# Fitting an antibody Fv to a helical face of a cellobiose-specific IIA protein

A glutamate ringed by four side chains of the starting antibody marks the middle of this site. It lies on a helical, largely acidic face of the target, the cellobiose-specific IIA component of a phosphotransferase system (PTS) from Eubacteriales.

Target sequence: MEMNEMVIFGIISNAGNARGFAYEAIEAAEKSEFEKADALLKEGHEAIGEAHKFQTEMIHAEAQGNHIEFNIILVHAQDHLMTAMSELNMAEKFIKLYRKMEEKCGGSK

Starting Fv: VH: EVQLQQSGPELVKPGASVKISCKASGYLEYSPYVNWMKQSPEKSLEWIGEINTDDGKTTDNQKFKAKATLTVDKSSSTAYMQLKSLTSEDSAVYYCARDNIYYWGQGTSVTVSS VL: DIVLTQSPASLAVSLGQRATISCRASESVSTRRGVRLQWYQQKPGQPPKVLIYAASMLQSGVPARFSGSGSGTDFSLNIHPVEEDDIAMYFCQQRNTLPRTFGGGTKLEIK

Predicted complex (target, then binder):
């Protein structure tokens, strides 16, 4: 497998994991399981960090004169990374909102 | 290139406390988490814990929970680790690391001697 | 805790030969998160330096004579051909399960 294909797959798969963790974190907060929501959000950040590691290695290769072949799959991988980051940031906001709702409603189910 | 700058070496007496700093310079990545590691003189590496520099929340290795306290100065995004009640077993090199432990600081040597 | 057992603890290899370092995990480190198994090289007086990430991905700037492999509980770092610059300590690390844990280290020497 070419290095570019492995990097692209690394970005897409880790971004997908981050997205999954983000939505699971929101679901946990919805059920007032805030410790679980925080742990899932942390897992999302871990996954984004891995996706960024693959992206950073691609940037380093380009800077060293190993020109990266631009194609639609690479663009697709960047879209996955950016949308997953946005969704993770939004998940953080939703968790804050659910936590505020819990405080004001006294922990009722 | 991300560079992590740690505070300088510490020579301290048993029972004292020490506070080690870790500050990133250059291009910061996306992750707010700073991880801390201990390397004993016999070279073994142990993860102490991590702190989110945005909100100060920590995840601690239970082994170090009574020994180490992780904090952050949000205004400067500088992470700190305080080691308390020092004994000779705490003599080690302590490292901070960022971005899923891919980027390490230069290390801070702590020597506890009477 | 996932215990990572490195073997051997010390290894002496002739220049140009192959060095193989094993890292065995007490539980699988392959999960939905992928494989978060890293290999580090550490020379005296320096912090650890990443060689391999995601079990098999070569860090940029690391010579191609380094390679990583494995899955589940069994992982290996391979150095072929061994050069004098490779005299160092080598560590594996997993980040799939908290607490994050390291292998005990392997000292590589040239005989």

All structures and binding outcomes here are computed predictions, and none has been measured. Binder residues carry a VH or VL label, and unlabelled residues belong to the target. Numbering is sequential along each chain, without an antibody numbering scheme. Each mutant is built on the best design so far, the incumbent, and compared with it.

## VL Arg36 to Lys

VL Arg36, in CDR-L1, rests against that central glutamate, Glu50. With lysine here, the mutant is inferior by the score.

The lysine forms salt bridges with Glu43 and Glu46 but leaves Glu50, and contacts with Gly49 and Glu57 disappear elsewhere. Arginine's broad guanidinium group may provide a fit that charge alone cannot replace.

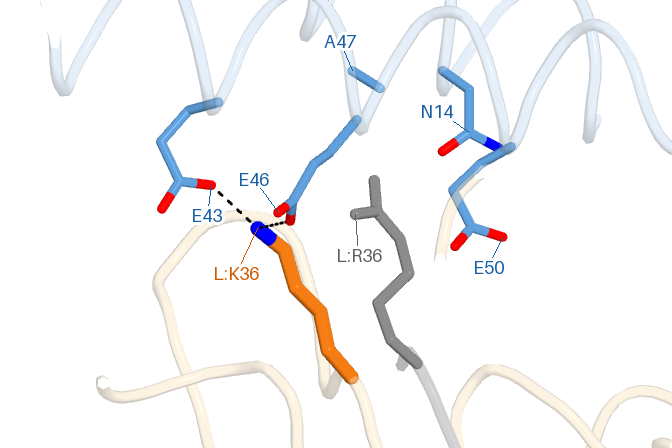
VL Arg36 to Lys, with the old side chain gray, the new one orange and target residues, including Glu43, Glu46 and Glu50, blue. The close-ups each come from a single predicted structure, whose polar contacts are dashed; the text goes by what most predictions agree on, which may be fewer bonds.

## VL Gly34 to Arg

VL Gly34, also in CDR-L1, has no persistent contact with the target. The arginine mutant is far inferior by the score.

Its position on the target cannot be modelled reliably. Possibly the loop needs glycine's small size or backbone freedom.

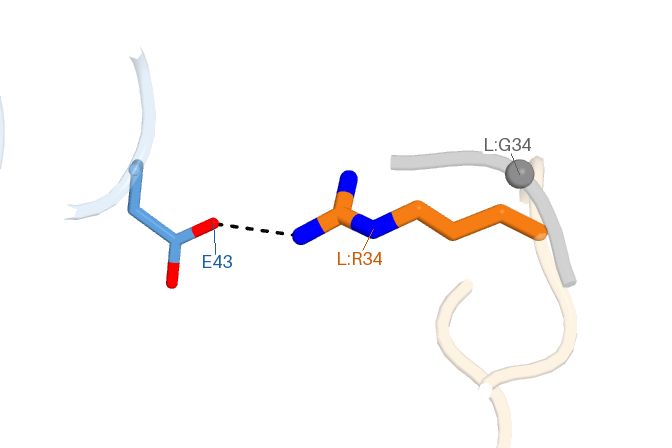
VL Gly34 to Arg, shown with target Glu43.

## VH Tyr30 to His

In CDR-H1, VH Tyr30 lies across Ile48, Gly49 and His52. Substituting histidine leaves the score essentially unchanged.

The smaller ring makes no lasting contact, which suggests that the tyrosine's packing contributes little.

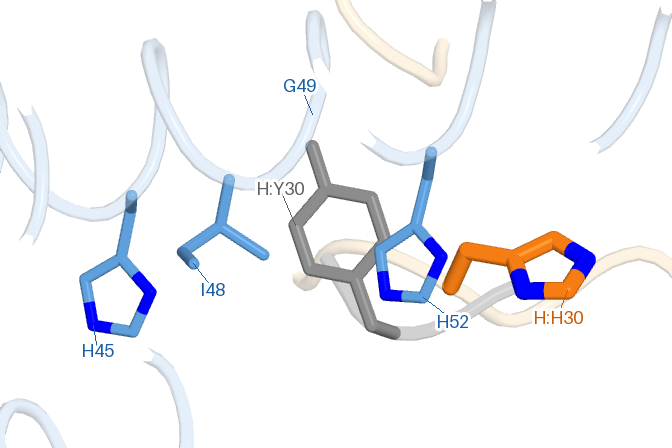
VH Tyr30 to His, with target Ile48, Gly49 and His52.

## VL Arg100 to Lys

VL Arg100, in CDR-L3, forms a salt bridge with Glu46 while sitting near the positive Lys42. By the score, lysine is inferior.

The bridge survives and VH Thr59 gains a hydrogen bond to Lys42. However, VH Tyr102 and VL Arg36 stop packing against Glu50, and VL Gln59 loses its bond to Glu57. The cost may come from these indirect changes.

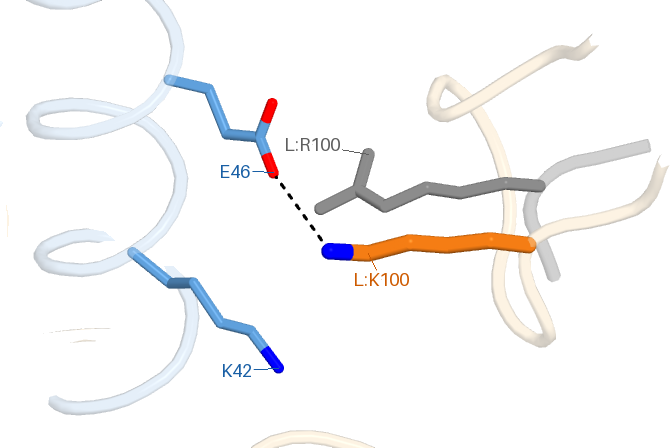
VL Arg100 to Lys, with target Lys42 and Glu46.

## VH Tyr30 to Phe

This substitution removes the hydroxyl from the ring covering Ile48, Gly49 and His52. The mutant scores about level with the incumbent, which is still the starting Fv.

Phenylalanine keeps only the His52 contact. Together with the histidine result, this points to a tolerant position.

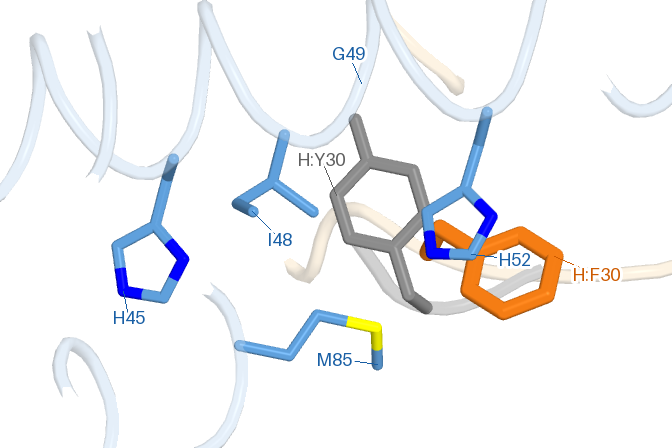
VH Tyr30 to Phe, with target His45, Ile48, Gly49 and His52.

## VH Asn52 to Tyr

VH Asn52, in CDR-H2, has no stable partner on the target. The tyrosine mutant is superior by the score and becomes the incumbent.

The tyrosine leans on Glu92 and hydrogen-bonds to it, while nearby VH Asp54 gains a salt bridge with Lys96. The longer side chain appears to span a gap that asparagine cannot, outweighing some lost packing on Ile48 and Gly49.

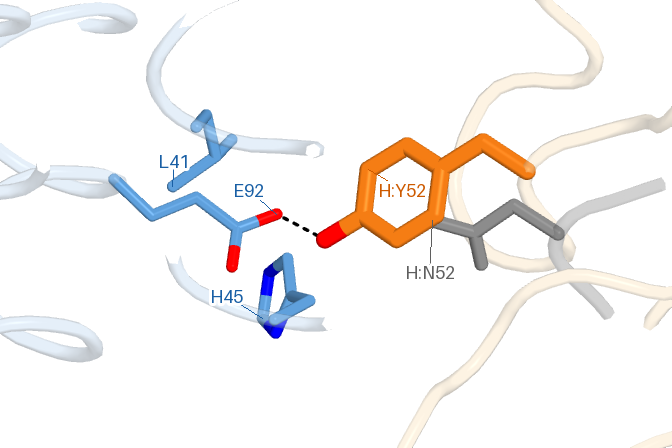
VH Asn52 to Tyr, with target Leu41, His45 and Glu92.

## VL Gly34 to Arg and VL Arg36 to Lys

In the new incumbent, VL Gly34 still has no regular contact, and VL Arg36 bridges to Glu43 and Glu46. Changing both gives a mutant that is far inferior by the score.

Both new side chains pair with those glutamates, and VL Arg34 also touches Ala47. Meanwhile VL Arg33 swaps its Glu43 bridge for Glu24, and CDR-L2 loses contacts with Met6 and Glu57. The cations may be competing for the same partners, and each substitution has already fared poorly alone.

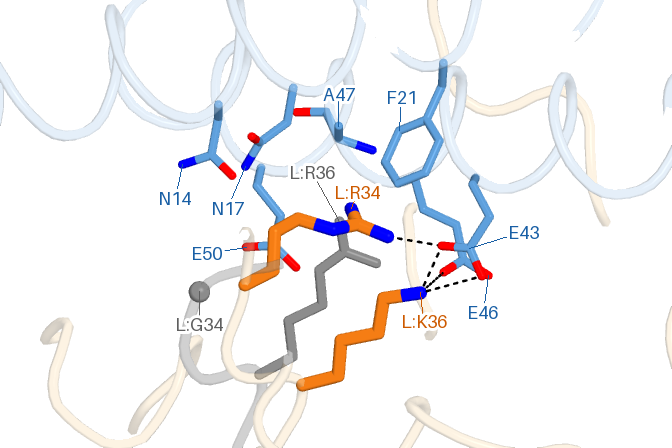
VL Gly34 to Arg and VL Arg36 to Lys, with target Glu43, Glu46, Ala47 and Glu50.

## VH Asp99 to Leu and VH Tyr102 to Asp

Both positions are in CDR-H3. VH Asp99 makes no consistent target contact, whereas VH Tyr102 hydrogen-bonds to Glu50 and lies against Glu50 and Lys53. By the score, the double mutant is far inferior.

No dependable model of the complex emerges. A carboxylate near Glu50 could be repelled, or VH Asp99 could support the loop's shape, but this mutant cannot separate the two.

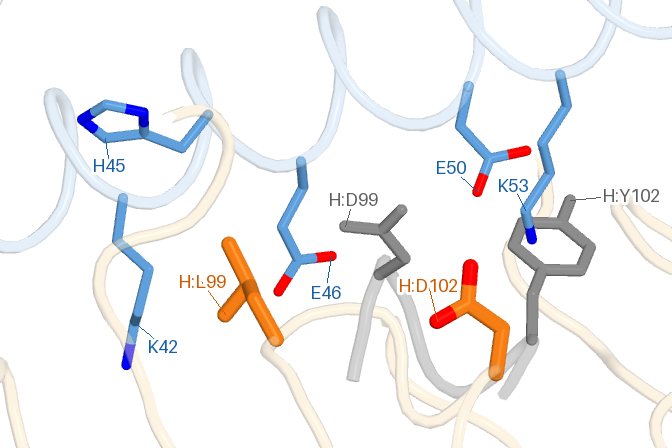
VH Asp99 to Leu and VH Tyr102 to Asp, with target Glu46, Glu50 and Lys53.

## VL Arg33 to Lys and VL Arg100 to Phe

VL Arg33, in CDR-L1, touches Phe21 and bridges to Glu43, while VL Arg100 pairs with Glu46 close to Lys42. This mutant is superior by the score, and both substitutions join VH Tyr52 in the incumbent.

VL Lys33 keeps the old contacts and adds packing on Glu43, and its neighbour VL Arg32 regains Phe21 and Glu24. VL Phe100 only grazes Lys42 and Glu46, so the like-charge pairing goes, as do the Glu46 bridges from this position and VL Arg95. Better seating of CDR-L1 and reduced repulsion are both plausible, and this comparison alone credits neither.

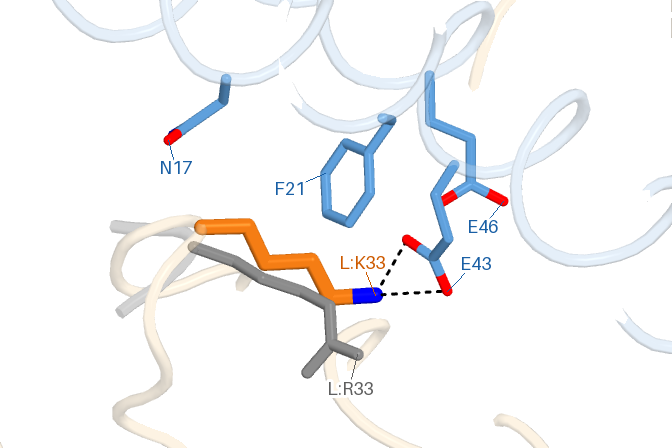
VL Arg33 to Lys, with target Asn17, Phe21, Glu43 and Glu46.

## VH Asn100 to Ser

VH Asn100, in CDR-H3, sits against Glu46 and hydrogen-bonds to its backbone and to Glu50. Serine proves far inferior by the score.

It merely brushes Gly49, Glu50 and Lys53, and VH Tyr102 loses its hold on Glu50 and Lys53 too. The amide probably anchors the loop through bonds that a short hydroxyl side chain cannot reproduce.

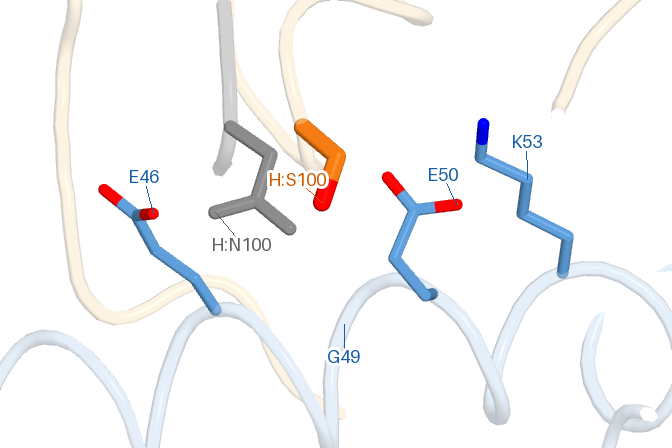
VH Asn100 to Ser, with target Glu46, Gly49, Glu50 and Lys53.

## VH Glu29 to Leu

VH Glu29, in CDR-H1, has no lasting contact with the target. The leucine mutant is inferior by the score.

Leucine finds no partner either. VL Arg36 gains a bridge to Glu43, but VH Tyr102 lets go of Glu50. The effect seems indirect, and the local contacts do not explain it.

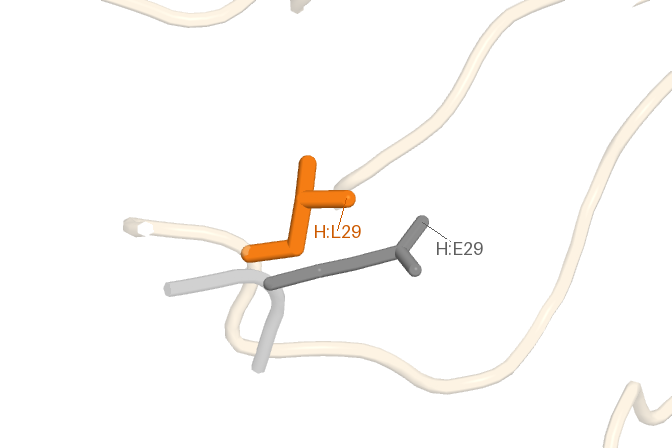
VH Glu29 to Leu, with no target residue near enough to draw.

## VH Glu29 to Leu and VH Tyr102 to Asp

Here the same leucine is combined with aspartate in place of the ring that contacts Glu50 and Lys53. The pair is inferior to the incumbent by the score.

VH Asp102 touches Lys53 but not Glu50, as might be expected between two acids. Since the leucine is inferior by itself, the aspartate's share is uncertain.

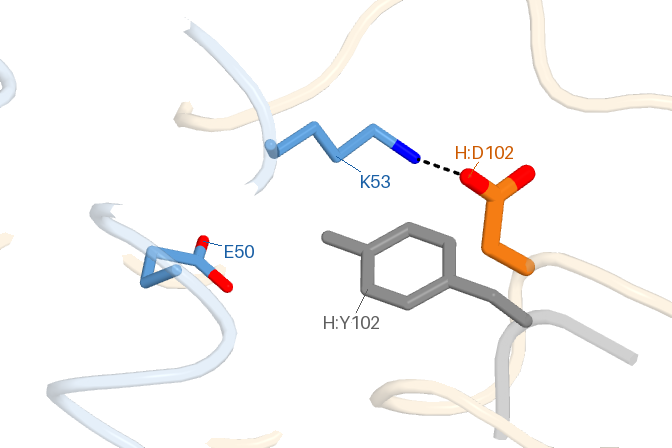
VH Tyr102 to Asp, with target Glu50 and Lys53.

## VL Lys33 to Arg

VL Lys33 packs against Phe21 and Glu43 and forms a salt bridge with the latter. Restoring arginine while keeping VL Phe100 is far inferior by the score.

Arginine holds Glu43 but loses Phe21. This isolates lysine as important in the present background, perhaps because its slimmer tip fits between ring and carboxylate. Arginine does reach Phe21 in earlier designs, so the preference may depend on context.

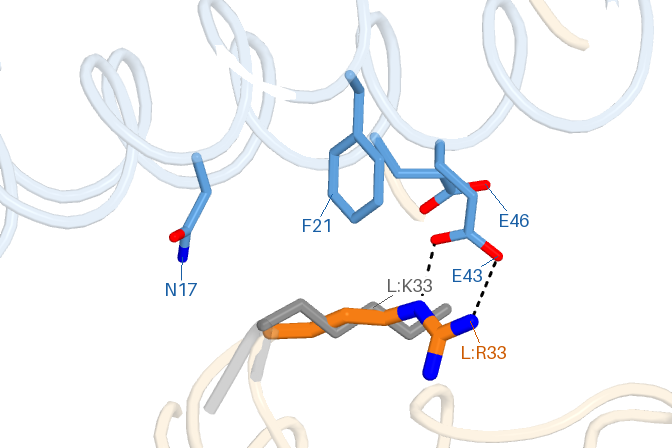
VL Lys33 to Arg, with target Asn17, Phe21, Glu43 and Glu46.

## VH Tyr102 to Phe and VL Ser60 to Gly

VH Tyr102 hydrogen-bonds to Glu50 and packs against it and Lys53, while VL Ser60, in CDR-L2, now bonds to His60. With both hydroxyls removed, the score is about the same, and the incumbent stays.

The phenylalanine keeps Lys53, the glycine only skims Glu57, and VH Asn100 loses its bond to Glu50. A new salt bridge between VH Asp99 and Lys53 may compensate, or those hydrogen bonds may be worth little.

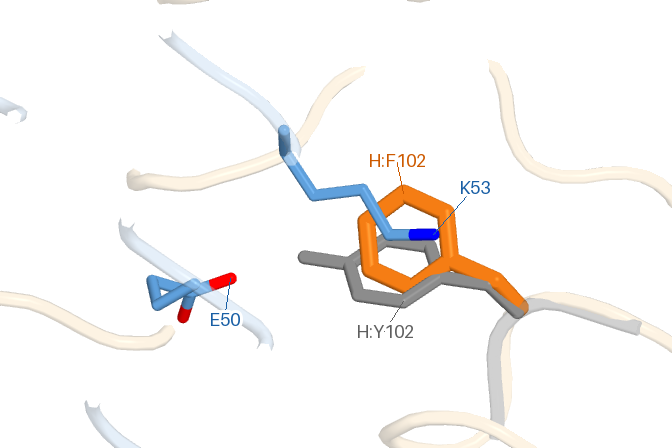
VH Tyr102 to Phe, with target Glu50 and Lys53.

## VL Arg36 to Lys, alongside VL Lys33 and VL Phe100

In this incumbent, VL Arg36 bridges to Glu46 and rests on Glu50. Lysine here is far inferior by the score.

It still touches Glu50 but trades the Glu46 bridge for a hydrogen bond to Asn14. The penalty may be larger than before because VL Arg36 now supplies the only salt bridge to Glu46.

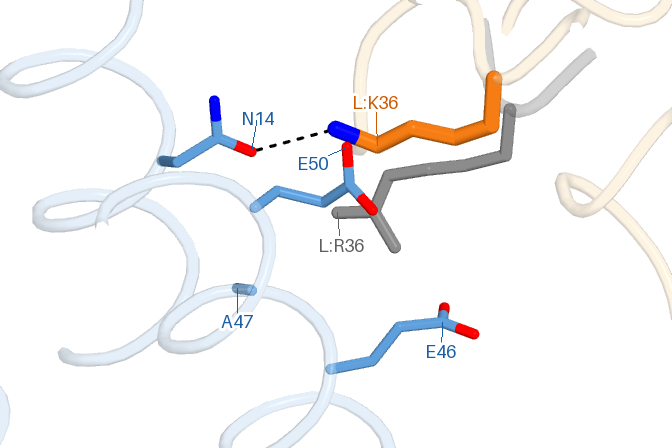
VL Arg36 to Lys, with target Asn14, Glu46 and Glu50.

## VL Leu98 to Val

VL Leu98, in CDR-L3, makes only glancing contact with Lys42. Valine is comparable by the score and is not carried forward.

Its own contact is equally faint, as suits a peripheral position. Elsewhere VH Tyr33 gains a hydrogen bond to His45 and VL Tyr53 meets Glu57, without evident benefit.

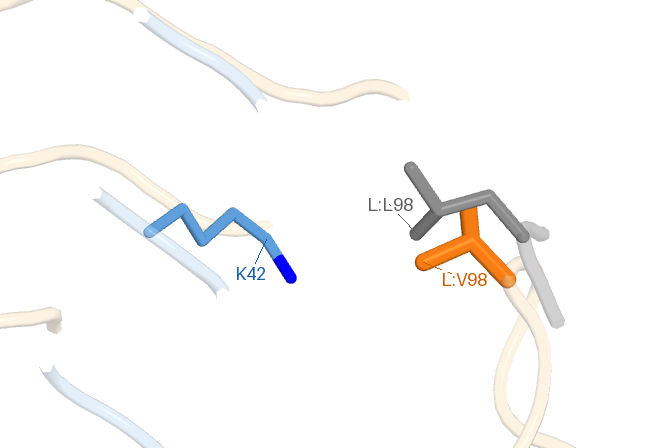
VL Leu98 to Val, with target Lys42.

## The resulting Fv and what the target wants

The best design carries VH Asn52 to Tyr, VL Arg33 to Lys and VL Arg100 to Phe. It is far superior to the start by the score, though its interface is predicted with only moderate confidence.

Final Fv: VH: EVQLQQSGPELVKPGASVKISCKASGYLEYSPYVNWMKQSPEKSLEWIGEIYTDDGKTTDNQKFKAKATLTVDKSSSTAYMQLKSLTSEDSAVYYCARDNIYYWGQGTSVTVSS VL: DIVLTQSPASLAVSLGQRATISCRASESVSTRKGVRLQWYQQKPGQPPKVLIYAASMLQSGVPARFSGSGSGTDFSLNIHPVEEDDIAMYFCQQRNTLPFTFGGGTKLEIK

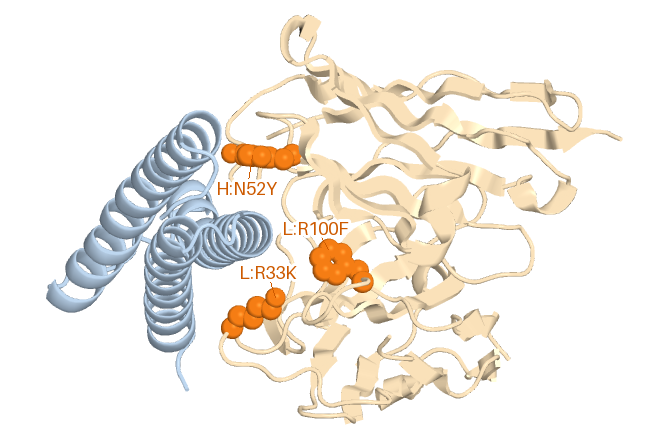
The whole final complex, with the target pale blue, the binder pale orange and side chains that differ from the start as orange spheres.

The predictions favor particular cations along the acidic stretch of Glu43, Glu46 and Glu50: arginine at VL 36 and, at least alongside VL Phe100, lysine at VL 33, where it also meets Phe21. Phenylalanine at VL 100 has no demonstrated benefit of its own.

In VH, they favor asparagine at position 100 against Glu46, an aromatic ring at 102 against Lys53, and tyrosine at 52 to reach Glu92. VH 30 and VL 98 tolerate the similar side chains tried.

They disfavor arginine in place of VL Gly34, lysine at VL 36 or VL 100, serine at VH 100 and leucine at VH 29. On this acidic face, predicted binding seems to depend more on how each side chain fits than on adding positive charge or salt bridges.